Editing a minibinder for a barrier-to-autointegration factor-like protein

The target is a barrier-to-autointegration factor-like protein from Protostomia.

Target sequence: MSRISKKCSIFLAEPMGEKSVTELSGIGPTLGERLTEAGFDKAYHVLGQFLILKKDEVLFIHWMRELCSASSKQASDCYDCLNDWCEEFL

Starting binder: SAAEEEEEEDDEANAANNNQNQQANEEARNRAMAAGLLKGSGLTREETIENLRELIAEYEEKLKKAGGGASAEAIKQVISVLKFRLRILQ

Here is the predicted structure of the unmutated complex.
């Protein structure tokens, strides 16, 4: 429960605001560029998808793989970070 | 093969139409995001719209019960994100 990546801890410590998609755990510069090209340049764009998929991890991972060629681990890290954020703020 | 963007303008001197070009570019970005929402999601467009409407209603109720502070602002942002997505899918 207290084992959260440092990147995710930083993400959770502040409101989401206008944070770049690259501030999400699992999303580095390469995936961030692919997401930006698809129109998902903000962290809240990816949060929106997480919610639309009703927080289904399998669907979210599949979407990330299809949209931007994320690995399952990268997408899972992003999913966990978003889930923790929603638990904290929503 | 070269992956060059076609950003060059024609010599037709369409400076008076720059606002119309900006609108067309914005619509293209919205269409790209709309396609990206569905690609690999496992949901149809209609299912996505139904999920968005349910989520918006759910978070509007949560906002009424929230106090002030970071949670209320987070919920407001989520509602705004979901409403924008609903607009570009309709």
């Amino acid at each position: 429960m207290s084992r959260i990546s440092k990147k995710c801890s930083i993400f959770l410590a502040e409101p989401m605001g206008e944070k770049s998609v690259t501030e999400l755990s699992g999303i580095g510069p390469t995936l961030g560029e692919r997401l930006t090209e698809a129109g998902f340049d903000k962290a809240y764009h990816v949060l929106g998808q997480f919610l639309i998929l009703k927080k289904d991890e399998v669907l979210f991972i599949h979407w990330m793989r299809e949209l931007c060629s994320a690995s399952s681990k990268q997408a899972s890290d992003c999913y966990d970070c978003l889930n923790d954020w929603c638990e904290e703020f929503l | 093969s070269a992956a060059e963007e076609e950003e060059e303008e024609d010599d037709e001197a369409n400076a008076a139409n720059n606002n119309q070009n900006q609108q067309a570019n914005e619509e293209a970005r919205n269409r790209a995001m709309a396609a990206g929402l569905l690609k690999g999601s496992g949901l149809t467009r209609e299912e996505t719209i139904e999920n968005l409407r349910e989520l918006i209603a759910e978070y509007e109720e949560k906002l009424k019960k929230a106090g002030g502070g970071a949670s209320a602002e987070a919920i407001k942002q989520v509602i705004s994100v979901l409403k924008f997505r609903l607009r570009i899918l309709q």

Every structure and outcome here is a computed prediction, with no lab measurement behind it.

L37Q+L52R in the binder: keep or toss? Toss; predicted binding is far worse, and the starting design remains the incumbent, the best so far. Q37 keeps a backbone hydrogen bond to the target's Q49 but loses leucine's packing on F40. R52, in helix 2, still meets the target's I52. Both edits put polar groups against greasy surface, which probably explains the drop.

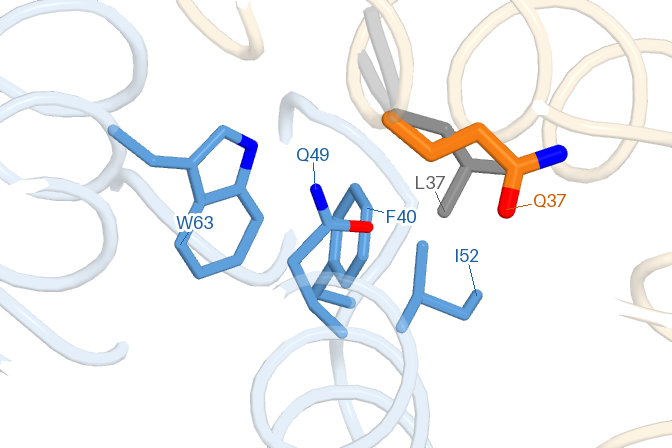
L37Q near the target's F40, Q49, I52 and W63, with the old side chain gray, the new one orange and target residues blue. Dashes in these pictures mark polar contacts in a single prediction; the description keeps to bonds found in a majority of the models.

Would the L37F+V78I variant lose grip on the target? Yes, its modelled grip loosens. F37 preserves leucine's contacts, and I78, in helix 3, adds the target's W85 to L51 and L90. Elsewhere, the binder's G40 and K62 lose hydrogen bonds to the target's H62 and L90, respectively. The extra bulk may shift how the binder sits.

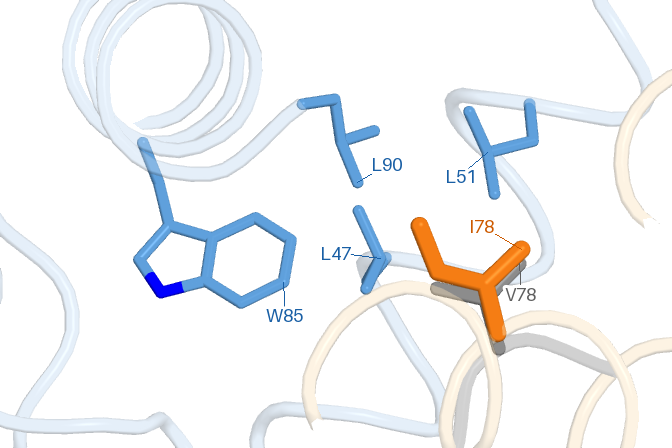
V78I with the target's L47, L51, W85 and L90.

Is E54R+S71A a good idea or a bad one? A bad one; predicted binding drops. E54, in helix 2, forms a salt bridge with the target's K54, whereas arginine puts like charges together. Alanine at 71 lacks serine's hydroxyl and loses the hydrogen bond to the backbone of the target's F89. Either loss could matter.

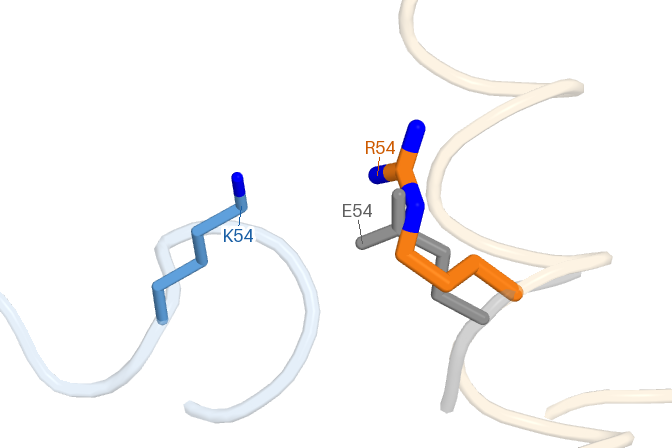
E54R beside the target's K54.

L52K+V81N: keep or toss? Toss; computed binding is far worse. K52 still lies against the target's I52, and N81, in helix 3, keeps valine's contact with the target's Y44 while gaining a hydrogen bond to its backbone. A positive charge at binder position 52 again accompanies a large drop, suggesting that burying it is costly, though N81 may share the blame.

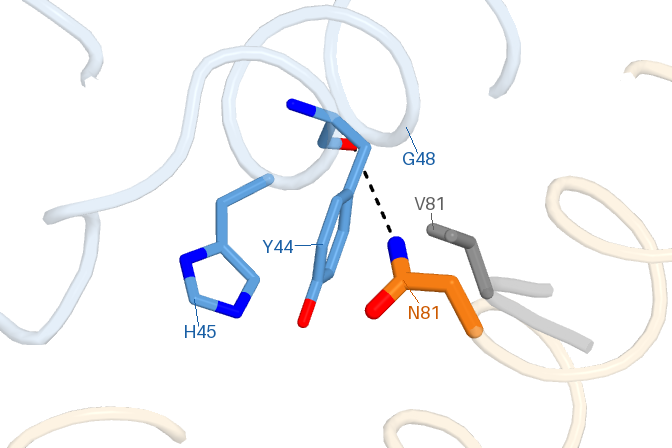
V81N with the target's Y44, H45 and G48.

If the A32R+L82H variant were made, would it lose grip? No, its grip is predicted to tighten, and it becomes the incumbent. A32, in helix 1, only grazes the target's A38, but arginine reaches the backbone of E37 with a hydrogen bond. L82, in helix 3, scarcely meets the target's G48, while histidine's flat ring settles against G48, L51 and I52. Both edits turn marginal positions into contacts, so either could supply the gain.

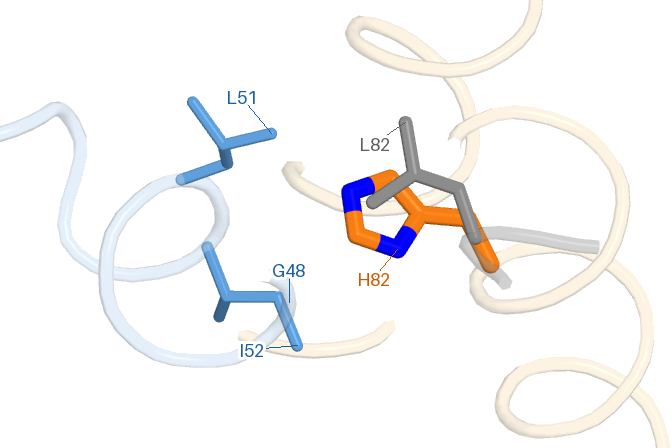
L82H with the target's G48, L51 and I52.

N18R+A70K: good idea or bad? Neither, really; predicted binding holds steady, and the incumbent stays. Binder position 18 has no lasting target contact with either residue. K70, in helix 3, adds the target's P15 to alanine's contact with F89, to no evident benefit.

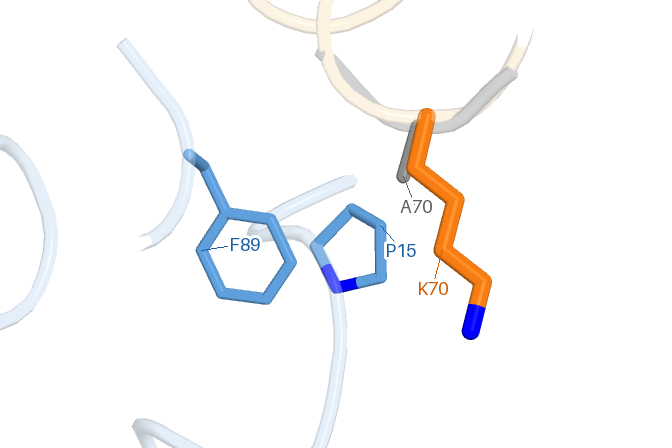
A70K near the target's P15 and F89.

Q77Y+R85Q: keep or toss? Keep; modelled binding improves, and this is the new incumbent. In helix 3, Y77 retains glutamine's hydrogen bond to the backbone of the target's G17 and its contact with Y44, and also packs against M16, G17 and W85. Q85 trades arginine's packing and hydrogen bond at the target's H45 for contact with G48. The ring's wider coverage could help, as could a smaller, uncharged residue at 85; this variant cannot separate them.

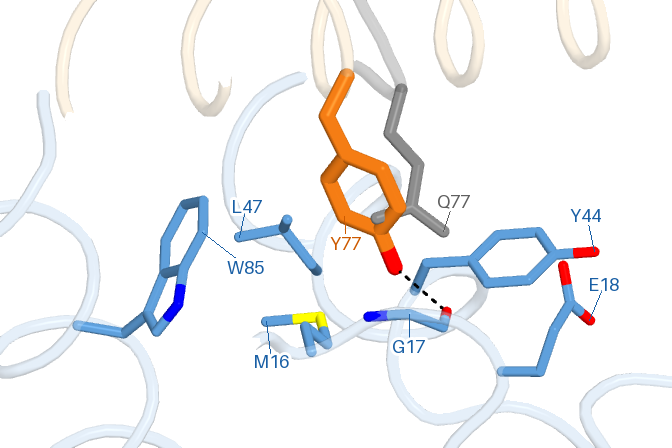
Q77Y with the target's M16, G17, E18, Y44, L47 and W85.

Would S71K+Y77Q loosen the binder's grip? No, the predicted grip is about the same, and neither edit is adopted. K71 gives up serine's hydrogen bond and only brushes the target's E88 and F89. Q77 loses the target's M16 and W85 but holds G17 and Y44. The binder's H82 and Q85 gain hydrogen bonds to the target's backbone, which may compensate.

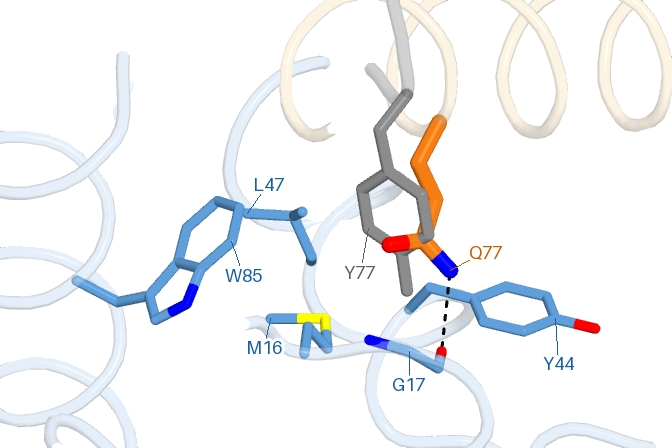
Y77Q with the target's M16, G17, Y44, L47 and W85.

Is A70K+Q85M good or bad for binding? Neither; computed affinity barely moves, so the incumbent stands. A70 has no steady contact in the incumbent, and lysine just grazes the target's F89. Methionine at 85, flexible and nonpolar, adds the target's H45 to glutamine's contact with G48. Glutamine's amide seems dispensable here.

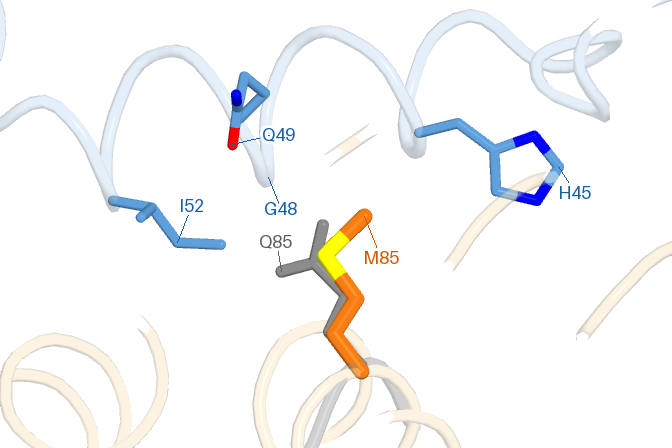
Q85M with the target's H45, G48, Q49 and I52.

E7A+Q85M: keep or toss? Either would do, as predicted binding is essentially unaffected; the incumbent stays. Binder position 7, in helix 1, makes no steady contact before or after. M85 again lies on the target's H45 and G48, so methionine looks like an even exchange for glutamine.

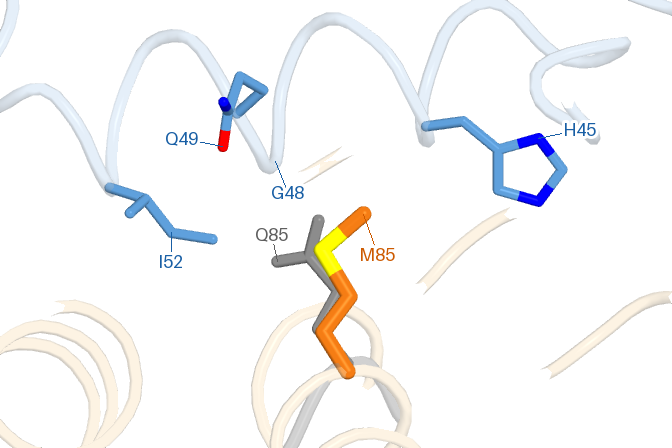
Q85M beside the target's H45, G48, Q49 and I52.

Would the R29H+Y77Q variant lose grip? No, its expected grip is much the same, and it is not carried forward. In helix 1, R29 rests on the target's G39 and forms a salt bridge with D41. Histidine keeps that packing and hydrogen bonds to D41 and the G39 backbone, plausibly replacing the charge pair. Q77 again gives up the target's M16 and W85.

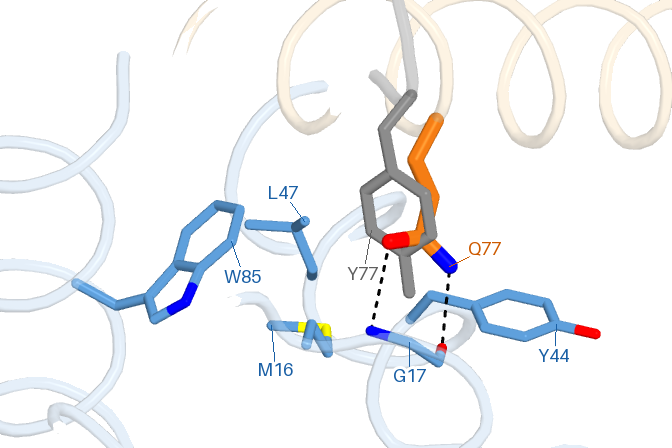
Y77Q near the target's M16, G17, Y44, L47 and W85.

D11A+Y77Q: good idea or bad? Neither; modelled binding stays level, and the incumbent is retained. Binder position 11 has no steady contact either way, making this a fairly direct test of position 77. Glutamine keeps the hydrogen bond to the target's G17 and the packing on Y44, which appear to be enough without the ring.

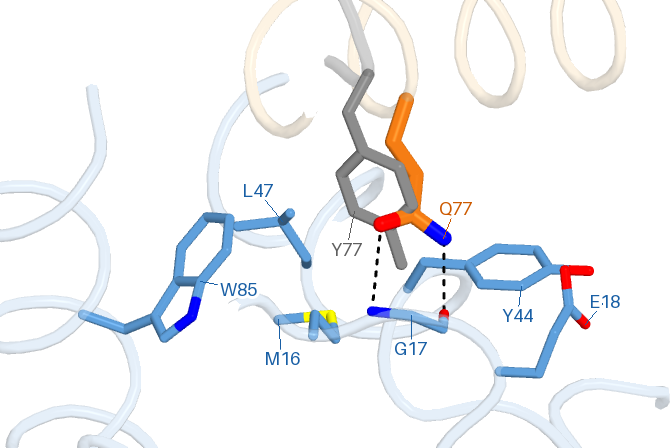
Y77Q with the target's M16, G17, E18, Y44, L47 and W85.

A13I+Y77Q: keep or toss? It makes little difference to predicted binding, so the incumbent remains. Neither residue at binder position 13 steadily touches the target, and Q77 again holds the target's G17 backbone and Y44. Since undoing Q77Y repeatedly costs so little, the earlier gain may owe more to replacing R85, although that edit has not been tested alone.

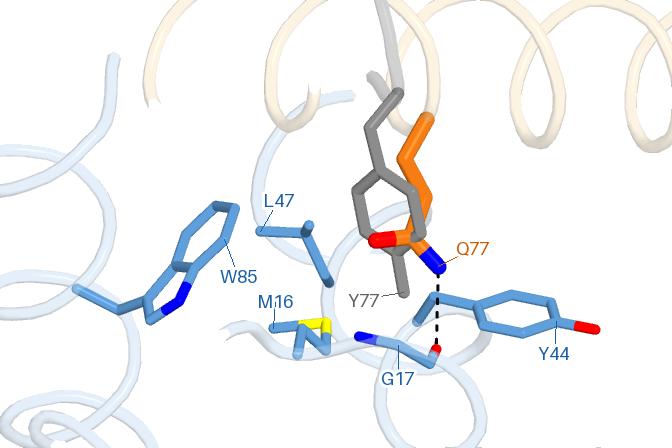
Y77Q beside the target's M16, G17, Y44, L47 and W85.

If E50R+Q85M were made, would the grip weaken? No, the computed grip is about unchanged, and the edits are set aside. Position 50, in helix 2, has no steady target contact, which probably explains why reversing its charge is tolerated. M85 once more adds the target's H45 to G48 without a clear gain.

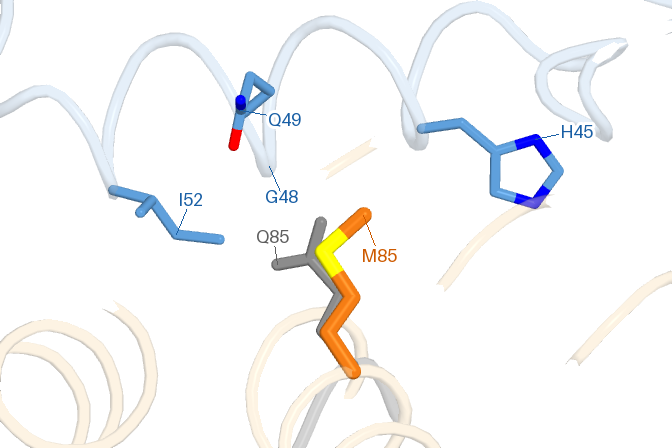
Q85M near the target's H45, G48, Q49 and I52.

Is R29H+A70K a good idea or a bad one? Neither; predicted affinity holds, as does the incumbent. H29 again replaces the salt bridge with hydrogen bonds to the target's D41 and G39. K70 reaches the target's F89, where alanine has no steady contact. Both positions appear to allow some choice of side chain.

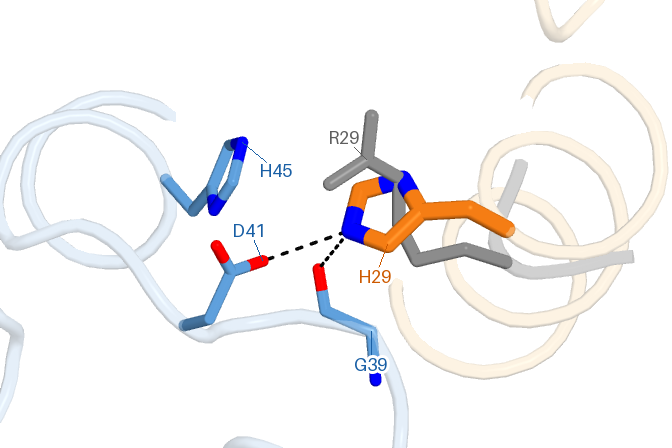
R29H with the target's G39, D41 and H45.

L55F+V81F: keep or toss? Toss; modelled binding worsens. F55, in helix 2, adds the target's K54 to leucine's contacts with L51 and I52, and F81 adds the target's G48 to Y44. The binder's N51, meanwhile, stops packing on K54. The added contacts do not explain the drop, though the rings may crowd a snug interface.

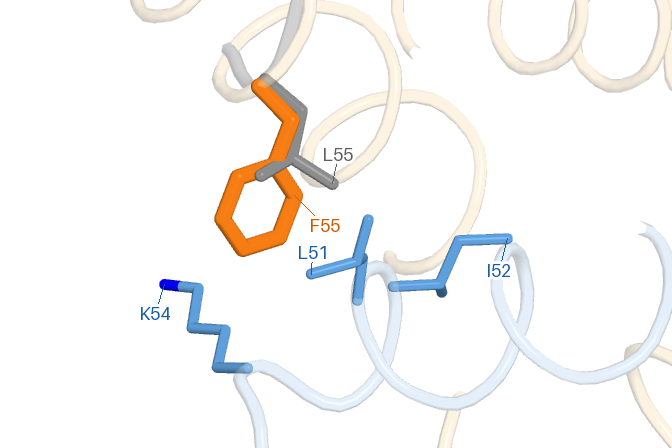
L55F with the target's L51, I52 and K54.

Would N51D+L55V cost the binder its grip? Yes, in part; the predicted grip loosens, and the incumbent stays. N51, in helix 2, hydrogen bonds to the backbone of the target's I52 and packs on K54. Aspartate cannot donate that bond and only skims K54, despite their opposite charges. The shorter V55 loses the target's I52 and hardly reaches L51. The binder's L43 and T48 also lose packing, suggesting a looser fit along this stretch.

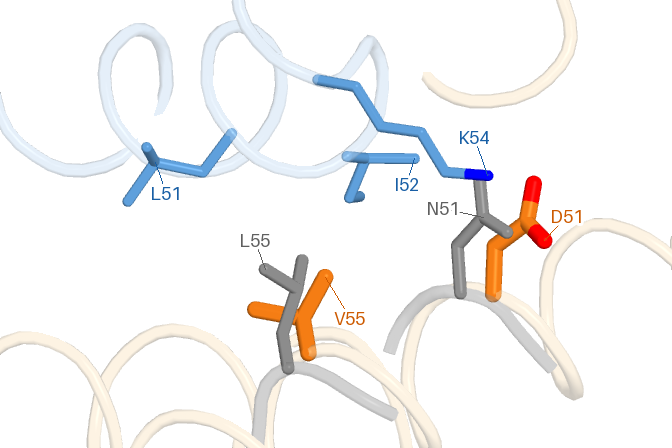
L55V and N51D with the target's L51, I52 and K54.

The best design overall is the starting binder with A32R+Q77Y+L82H+R85Q. It is predicted to bind better than the start, and its interface is modelled with confidence.

Final binder: SAAEEEEEEDDEANAANNNQNQQANEEARNRRMAAGLLKGSGLTREETIENLRELIAEYEEKLKKAGGGASAEAIKYVISVHKFQLRILQ

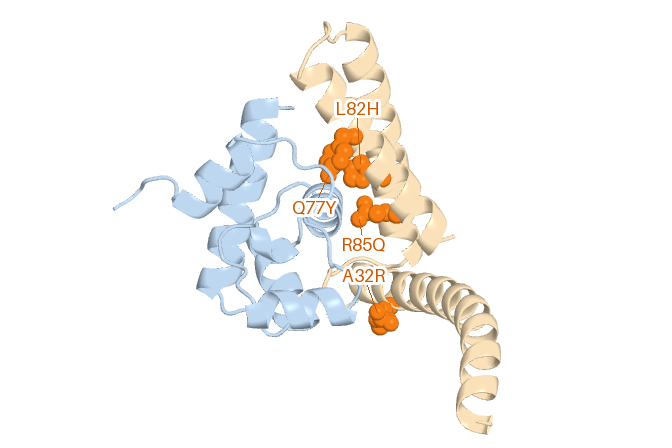
The whole final complex, with the target pale blue, the binder pale orange and the side chains that differ from the start as orange spheres.

So what does this target want from a binder? The predictions favor nonpolar side chains of moderate size across its hydrophobic surface: the binder's M33 and L37 on the target's F40, L52 and L55 on its I52 and L51, A74 and V78 by its W85, F89 and L90, and V81 on its Y44. Around these, they favor the binder's N51 for a hydrogen bond to the target's backbone, and E54 opposite the target's K54.

Near the target's G48, the favored design has histidine at binder position 82 and an uncharged glutamine or methionine at 85, while arginine at 32 reaches the target's E37. Binder position 77 accepts tyrosine or glutamine, both bonding to the target's G17, and position 29 accepts arginine or histidine facing its D41. Edits at binder positions 7, 11, 13, 18, 50 and 70 make little predicted difference.

Because the edits come in pairs, individual blame is uncertain. Still, the predictions argue most strongly against a positive charge at binder position 52, and also against polar residues at 37 or 81, arginine at 54, aspartate at 51, extra bulk at 37, 55, 78 or 81, and a shorter side chain at 55.